# A nanobody against a bacterial SnoaL-like domain protein

The surface that this nanobody covers on its target, a bacterial SnoaL-like domain protein, is built from strands and loops with a helix at one edge. It exposes aliphatic and aromatic side chains among polar groups and a run of glycines.

Target sequence: MNDSDRKQIETLYGRMYKALIEKDSAVLDEVYADNFVLVHMTGLHQSKPVYIRAIMDGTLNYYKAEVQQLDCQVKDSEATFVGRSRVEAAVFGGGRHTWPLQLSFRLRKENGEWKFVHAEASTY

Starting nanobody: EVQLVESGGGLVQPGGSLTLSCAASGFTSSSYWMAWYRQAPGKKRELVAYINSSGRTYYMDSVKGRFTISRDNAKNSVYLQMNSLRAEDTAVYYCAKFVIIKVGGDTTGRYYWGQGTLVTVSS

Here is the predicted structure of the unmutated complex.
Amino acid sequence: MNDSDRKQIETLYGRMYKALIEKDSAVLDEVYADNFVLVHMTGLHQSKPVYIRAIMDGTLNYYKAEVQQLDCQVKDSEATFVGRSRVEAAVFGGGRHTWPLQLSFRLRKENGEWKFVHAEASTY
Amino acid sequence: EVQLVESGGGLVQPGGSLTLSCAASGFTSSSYWMAWYRQAPGKKRELVAYINSSGRTYYMDSVKGRFTISRDNAKNSVYLQMNSLRAEDTAVYYCAKFVIIKVGGDTTGRYYWGQGTLVTVSS
């Protein structure tokens, strides 16, 4: 029965966007596993400390996220999760723009808590 | 010295077409994420279209079906074919290139921008 795990992961996705928007580094540190990597749609790979630093120093700015579609598959202590949201952001000196942003996640449950281990960004 | 040089802007009537070109020089990488942005008077610069290293494209909603981005890797160039132009497409169009760089041992990214080319759609 994966319903509880699915709801926990969906909540984690929402917490992530709130922390991105508010630049809450403590929550970002909590939601991402220590070995987390984000692959930007440009092909840039960012480790957890690099990604959080880029958010905190204003290289990456998030203003709004509106969830459109979620898909979650849980197997034991691992999961895949695809979130499609309309995300207003300004990144790497680009203009402020609303992206049809897909994040394809891999997650692992660590000490009873789900964490994002890998994310790949694309447009839908 | 790296450069992005746009060309092809001008005055065109509504319903007309233009092709914008952007030539990249001085970059050491042949892999490109390249984009067109535009800025209308009194408005913020907005993303119009991009093409990534694998050839995947994106278009803002208001230009889908009218604009086509393409790339010629041999010429280090990206193009924007603009058809069915409307008054609302009037703007300075900027070419942008995203380059992966290292800063203090960290891998990050940087946008490079061209000088812009003016497109005016007016009867």
């Amino acid at each position: 029965m994966n319903d509880s795990d699915r709801k926990q992961i969906e909540t984690l996705y929402g917490r992530m966007y709130k922390a991105l928007i508010e630049k809450d580094s403590a929550v970002l540190d909590e939601v991402y596993a220590d070995n987390f990597v984000l692959v930007h749609m440009t092909g840039l790979h960012q480790s957890k400390p690099v990604y959080i630093r880029a958010i905190m120093d204003g290289t990456l700015n998030y203003y709004k996220a509106e969830v459109q579609q979620l898909d979650c598959q849980v197997k034991d202590s691992e999961a895949t999760f695809v979130g499609r949201s309309r995300v207003e952001a300004a990144v790497f000196g680009g203009g402020r723009h609303t992206w049809p942003l897909q994040l394809s996640f891999r997650l692992r449950k660590e000490n009873g808590e789900w964490k994002f281990v890998h994310a790949e960004a694309s447009t839908y | 010295e790296v450069q992005l040089v746009e060309s092809g802007g001008g005055l065109v009537q509504p319903g007309g077409s233009l092709t914008l070109s952007c030539a990249a020089s001085g970059f050491t990488s042949s892999s490109y994420w390249m984009a067109w942005y535009r800025q209308a008077p009194g408005k913020k610069r907005e993303l119009v279209a991009y093409i990534n290293s694998s050839g995947r494209t994106y278009y803002m909603d208001s230009v889908k079906g009218r604009f086509t981005i393409s790339r010629d890797n041999a010429k280090n160039s990206v193009y924007l074919q603009m058809n069915s132009l409307r008054a609302e497409d009037t703007a300075v169009y900027y070419c942008a290139k995203f380059v992966i760089i290292k800063v203090g041992g960290d891998t990050t990214g940087r946008y490079y921008w061209g000088q812009g080319t003016l497109v005016t759609v007016s009867s």

All structures and binding effects described here are computed, and none has been measured. Residues are numbered sequentially along each chain, without an antibody numbering scheme.

At the outset, the binder's third complementarity-determining loop, CDR3, lies over target Leu44 and Phe92 and reaches the helix. CDR1 meets target Thr42, while CDR2 and the framework cover the region around target Trp99. Each mutant is compared with the parent sequence, the best design up to that point.

## Leucine in place of Phe98, glutamate in place of Ile100

This CDR3 pair is predicted to be deleterious. In the parent sequence, Phe98 rests against target Thr42, Leu44 and Phe92, and Ile100 also meets Leu44. The mutant has no reliable pose, but losing a ring and adding a charge plausibly suit this largely nonpolar patch poorly.

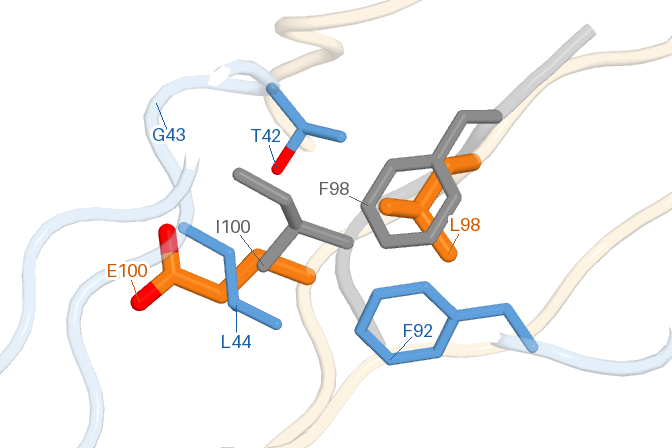
Leu98 and Glu100 near target Thr42, Leu44 and Phe92, with old side chains gray, new ones orange and target residues blue. The close-ups each come from a single predicted structure, whose polar contacts are dashed; the text follows the consensus of the predictions, so the two can differ.

## Asparagine in place of both Thr108 and Gly109

These replacements are expected to hurt greatly. Both original CDR3 residues only graze target Leu44 and Phe92, and the mutant cannot be placed with confidence. Such light contacts explain little, although the loop may need glycine's small size or backbone freedom.

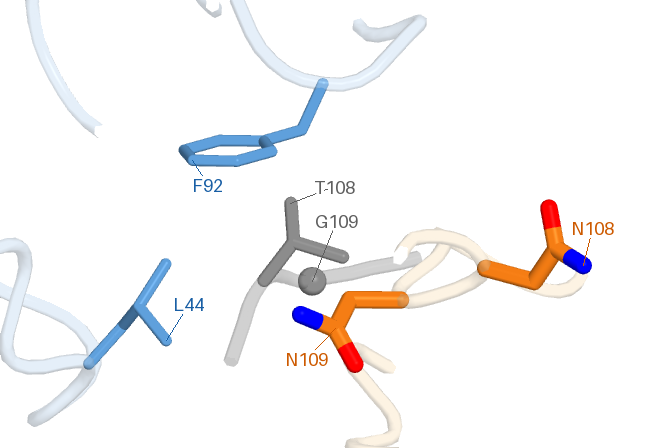
Asn108 and Asn109, laid onto the parent's pose, near target Leu44 and Phe92.

## Phenylalanine in place of Trp33, alanine in place of Ser54

The modelled interface improves, and this mutant becomes the parent sequence. In CDR1, Trp33 contacts target Thr42, whereas Phe33 reaches Met41 as well, perhaps because the smaller ring settles more closely. Position 54 in CDR2 makes no lasting contact in either form, though its contribution cannot be separated.

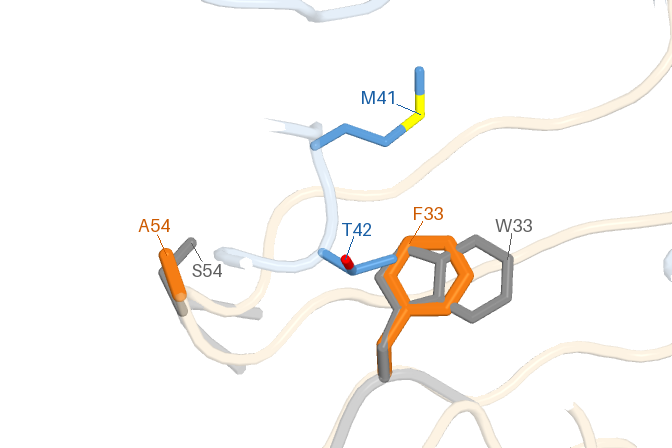
The Phe33 and Ala54 replacements, with target Met41 and Thr42.

## Valine in place of Thr107, leucine in place of Thr108

A strongly deleterious effect is predicted. In CDR3, Thr107 lies against target Leu44, and Thr108 brushes Leu44, Gln46, Thr59 and Phe92. No dependable pose emerges for the mutant. Both hydroxyl groups are lost, which may disfavor a segment in partly polar surroundings.

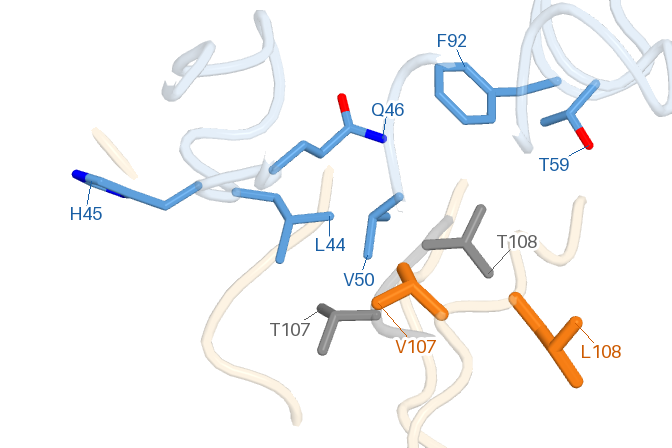
Val107 and Leu108 with target Leu44, Gln46, Val50, Thr59 and Phe92.

## Asparagine in place of Phe98, threonine in place of Gly109

Here the modelled interface deteriorates sharply. A small amide replaces the ring that spans target Thr42, Leu44 and Phe92, and a branched residue replaces the glycine beside that patch. The mutant's position is uncertain, and either lost packing or loop strain could be responsible.

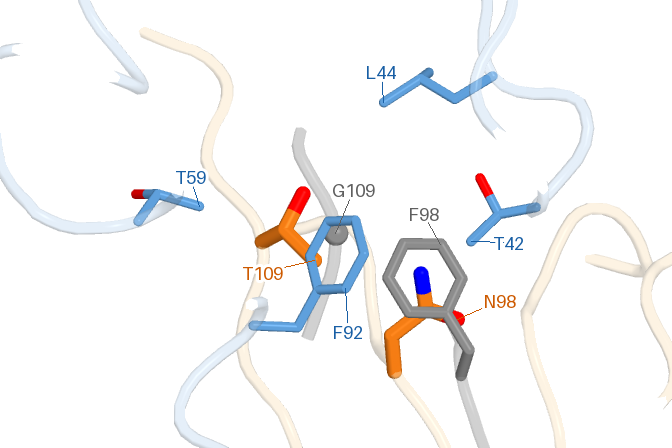
Asn98 and Thr109 with target Thr42, Leu44 and Phe92.

## Asparagine in place of Arg56, tryptophan in place of Asp106

The pair is predicted to be highly deleterious. Arg56 in CDR2 hydrogen-bonds to the backbone of target Thr123, while Asp106 in CDR3 touches Val50 and forms a salt bridge with Arg53 on the target helix. New contacts cannot be assigned, but tryptophan cannot keep the charge pair, and asparagine may be too short for the hydrogen bond.

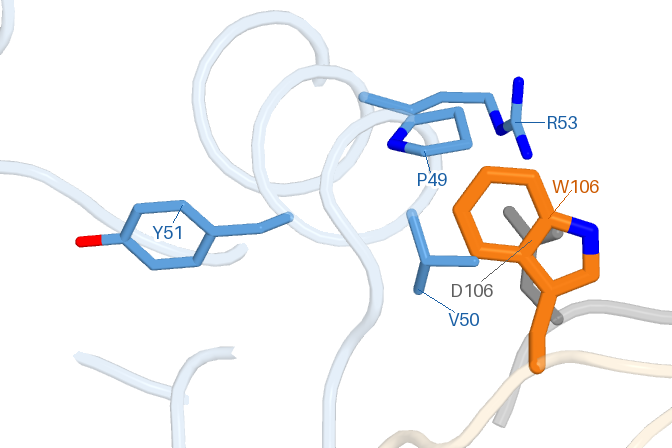
Trp106, laid onto the parent's pose, near target Val50 and Arg53.

## Leucine in place of Phe98, aspartate in place of Ile100

This mutant is expected to hurt binding badly. Both parent residues cover target Leu44, and without them no convincing pose is found. A short carboxylate would probably be costly to bury against leucine, and the aromatic contact with target Phe92 is also removed.

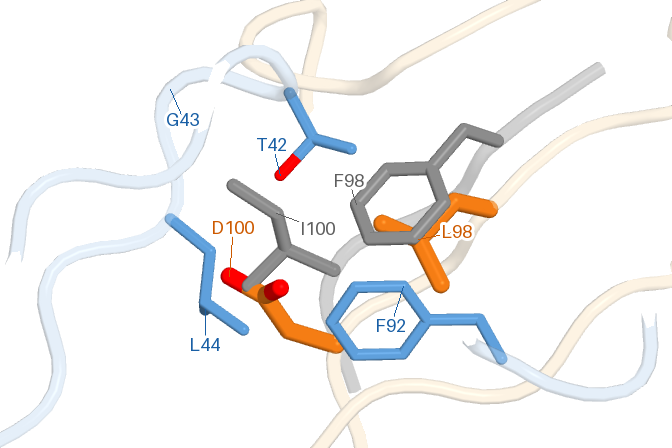
Leu98 and Asp100 with target Thr42, Leu44 and Phe92.

## Tryptophan in place of Ile100

On its own, this replacement is predicted to be strongly deleterious. Ile100 sits against target Leu44, whereas the tryptophan mutant lacks a trustworthy pose. Hydrophobic character alone therefore seems insufficient, and the indole may be too bulky for the space.

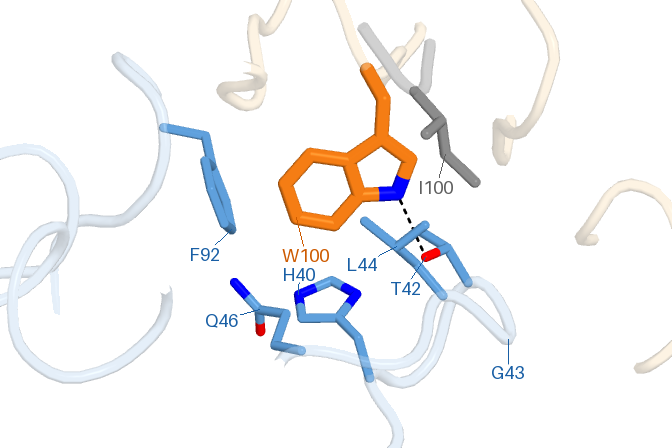
Trp100 with target His40, Thr42, Leu44, Gln46 and Phe92.

## Alanine in place of Ser53, proline in place of Thr107

The modelled interface improves greatly, and both replacements enter the parent sequence. Where Thr107 leans on target Leu44, Pro107 packs against Val50, and its backbone hydrogen-bonds to Gln46. Proline's ring may hold CDR3 in a shape suited to these contacts. Position 53 in CDR2 has no steady partner before or after, but an indirect contribution remains possible.

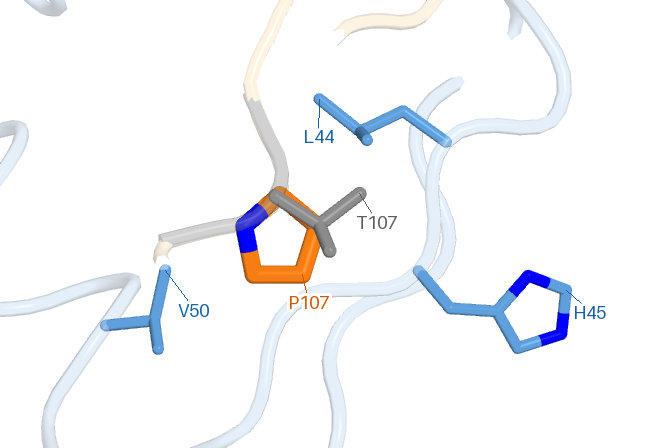
Pro107 with target Leu44, His45 and Val50.

## Phenylalanine in place of Arg56, serine in place of Pro107

Together these are expected to hurt severely. Phe56 loses arginine's hydrogen bond to target Thr123 and gains no stable contact. Ser107 only skims target Leu44, His45, Gln46 and Val50, without proline's packing or hydrogen bond. Either loss could account for the result.

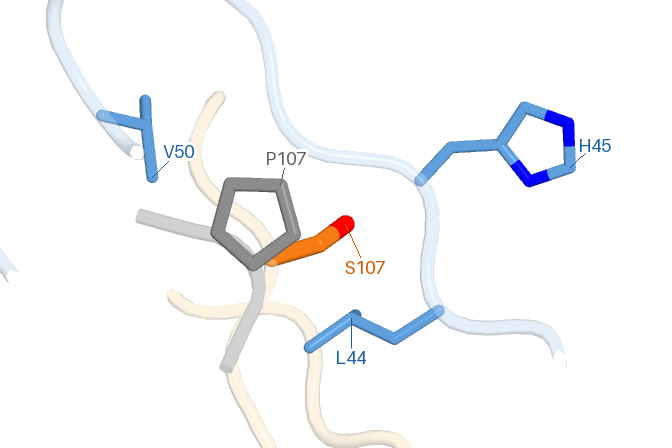
Ser107 with target Leu44, His45 and Val50.

## Tryptophan in place of Phe33, leucine in place of Phe98

The modelled interface deteriorates markedly. The parent's two phenylalanines share target Thr42, with Phe33 extending to Met41 and Phe98 to Leu44 and Phe92. The mutant has no secure placement, possibly because packing around Thr42 is disturbed from both positions.

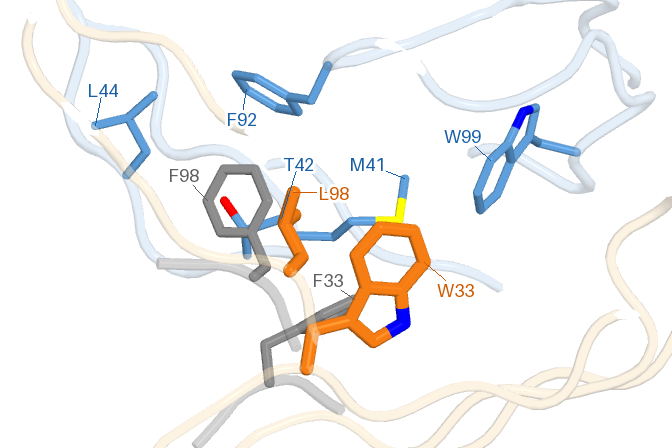
Trp33 and Leu98 with target Met41, Thr42, Leu44 and Phe92.

## Leucine in place of Phe98, aspartate in place of Ile100, with Pro107 present

On the newer parent sequence, this pair is again predicted to be strongly deleterious. Phe98 and Ile100 still cover target Leu44 in the parent, and the mutant's pose is again unresolved. The gain from Ala53 and Pro107 apparently cannot compensate.

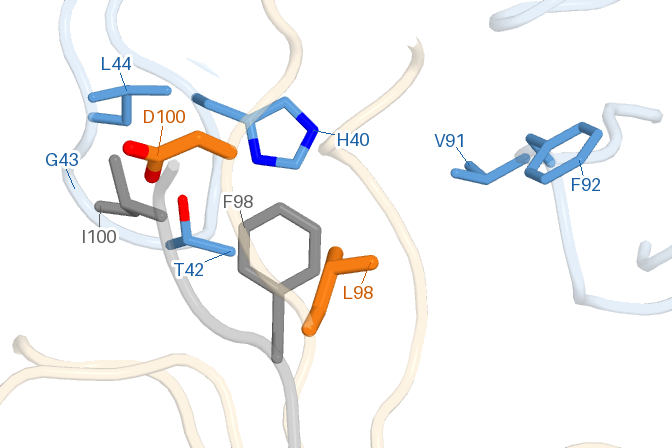
Leu98 and Asp100 with target Thr42, Leu44, Val91 and Phe92.

## Asparagine in place of Tyr32, phenylalanine in place of Tyr111

This combination is expected to hurt. Position 32 in CDR1 has no persistent target contact in either form, and Phe111 in CDR3 keeps tyrosine's packing against target Phe92 and Gly94. The contacts do not explain the decline.

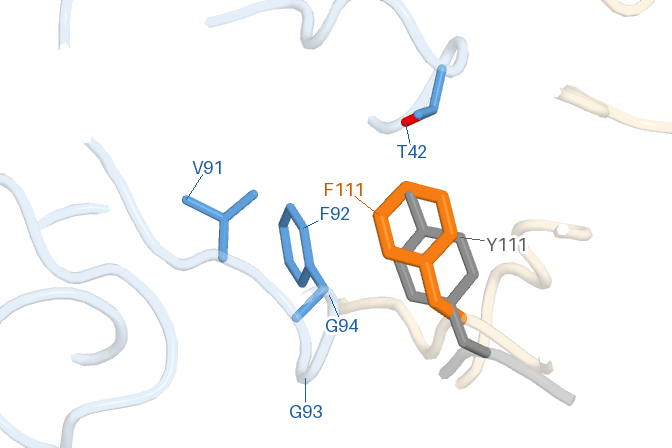
Phe111 with target Phe92, Gly93 and Gly94.

## Methionine in place of Tyr58, serine in place of Tyr111

A large deterioration of the modelled interface follows. Tyr58 in CDR2 hydrogen-bonds to target His97 and lies against Pro100 and Thr123, while Tyr111 covers target Phe92 and Gly94. The mutant cannot be positioned reliably, plausibly because two separate patches lose an aromatic partner.

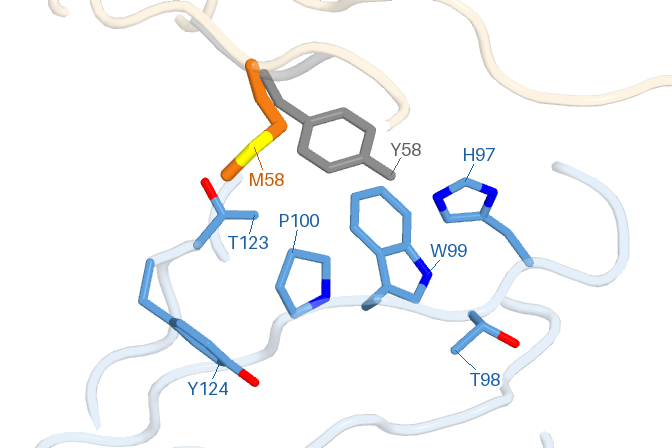
Met58, laid onto the parent's pose, near target His97, Trp99, Pro100 and Thr123.

## Phenylalanine in place of Arg56, leucine in place of Gly109

The predicted effect is deleterious. The binder adopts a different pose, with Phe56 against target Asp57 and Leu109 against target Phe92, which glycine only grazes. These new contacts seem not to repay the rearrangement and the lost hydrogen bond to target Thr123.

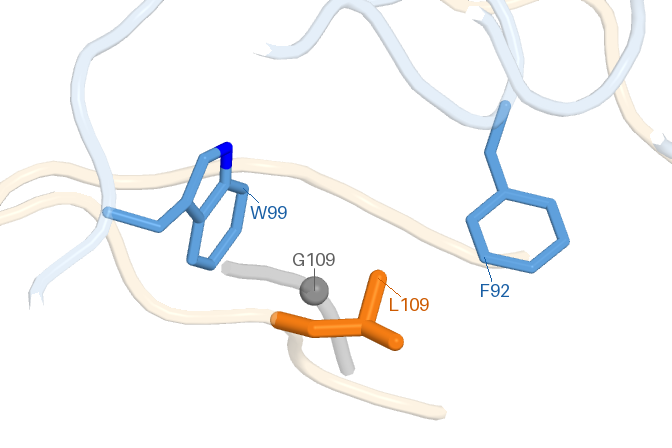
Leu109 with target Phe92 and Trp99, the parent binder laid onto the new pose.

## Asparagine in place of Tyr32

Alone, this replacement is predicted to be beneficial, and it is kept. Neither residue contacts the target steadily, so the cause is unclear and may lie in the shape of CDR1. The result suggests that phenylalanine in place of Tyr111 is the harmful half of the earlier pair.

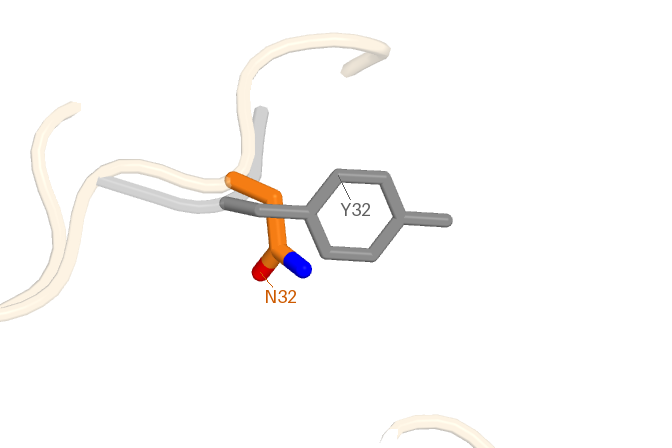
Asn32 in place of tyrosine, with no target residue close enough to be drawn.

## The resulting design and what this target wants

The best design overall carries Asn32, Phe33, Ala53, Ala54 and Pro107. Its interface is modelled with confidence and is predicted to be far better than the starting one.

Final sequence: EVQLVESGGGLVQPGGSLTLSCAASGFTSSSNFMAWYRQAPGKKRELVAYINAAGRTYYMDSVKGRFTISRDNAKNSVYLQMNSLRAEDTAVYYCAKFVIIKVGGDPTGRYYWGQGTLVTVSS

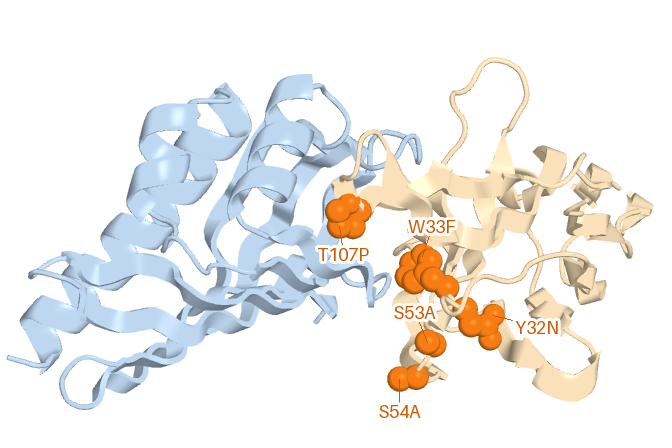
The final complex, with the target pale blue, the binder pale orange and side chains that differ from the start as orange spheres.

The predictions favor closely fitted nonpolar cover for target Met41, Thr42, Leu44 and Phe92, supplied by phenylalanines at binder positions 33 and 98 and isoleucine at 100. Toward the helix, they favor Pro107 against target Val50 and Gln46, and Asp106 opposite target Arg53.

Around target His97, Trp99 and Thr123, the modelled interface uses binder Leu47, Tyr50 and Tyr58 for packing, with hydrogen bonds from Tyr58 and Arg56. Binder Tyr37 hydrogen-bonds to the backbone of target Gly94, and at position 111 tyrosine appears preferable to phenylalanine. Away from the contacts, asparagine is favored over tyrosine at 32.

The predictions disfavor tryptophan at binder position 100. They also disfavor mutants that put an acid there, remove the ring at 98, enlarge Gly109, or give up Arg56 or Asp106, although these lessons come from paired replacements and are less certain for any single position.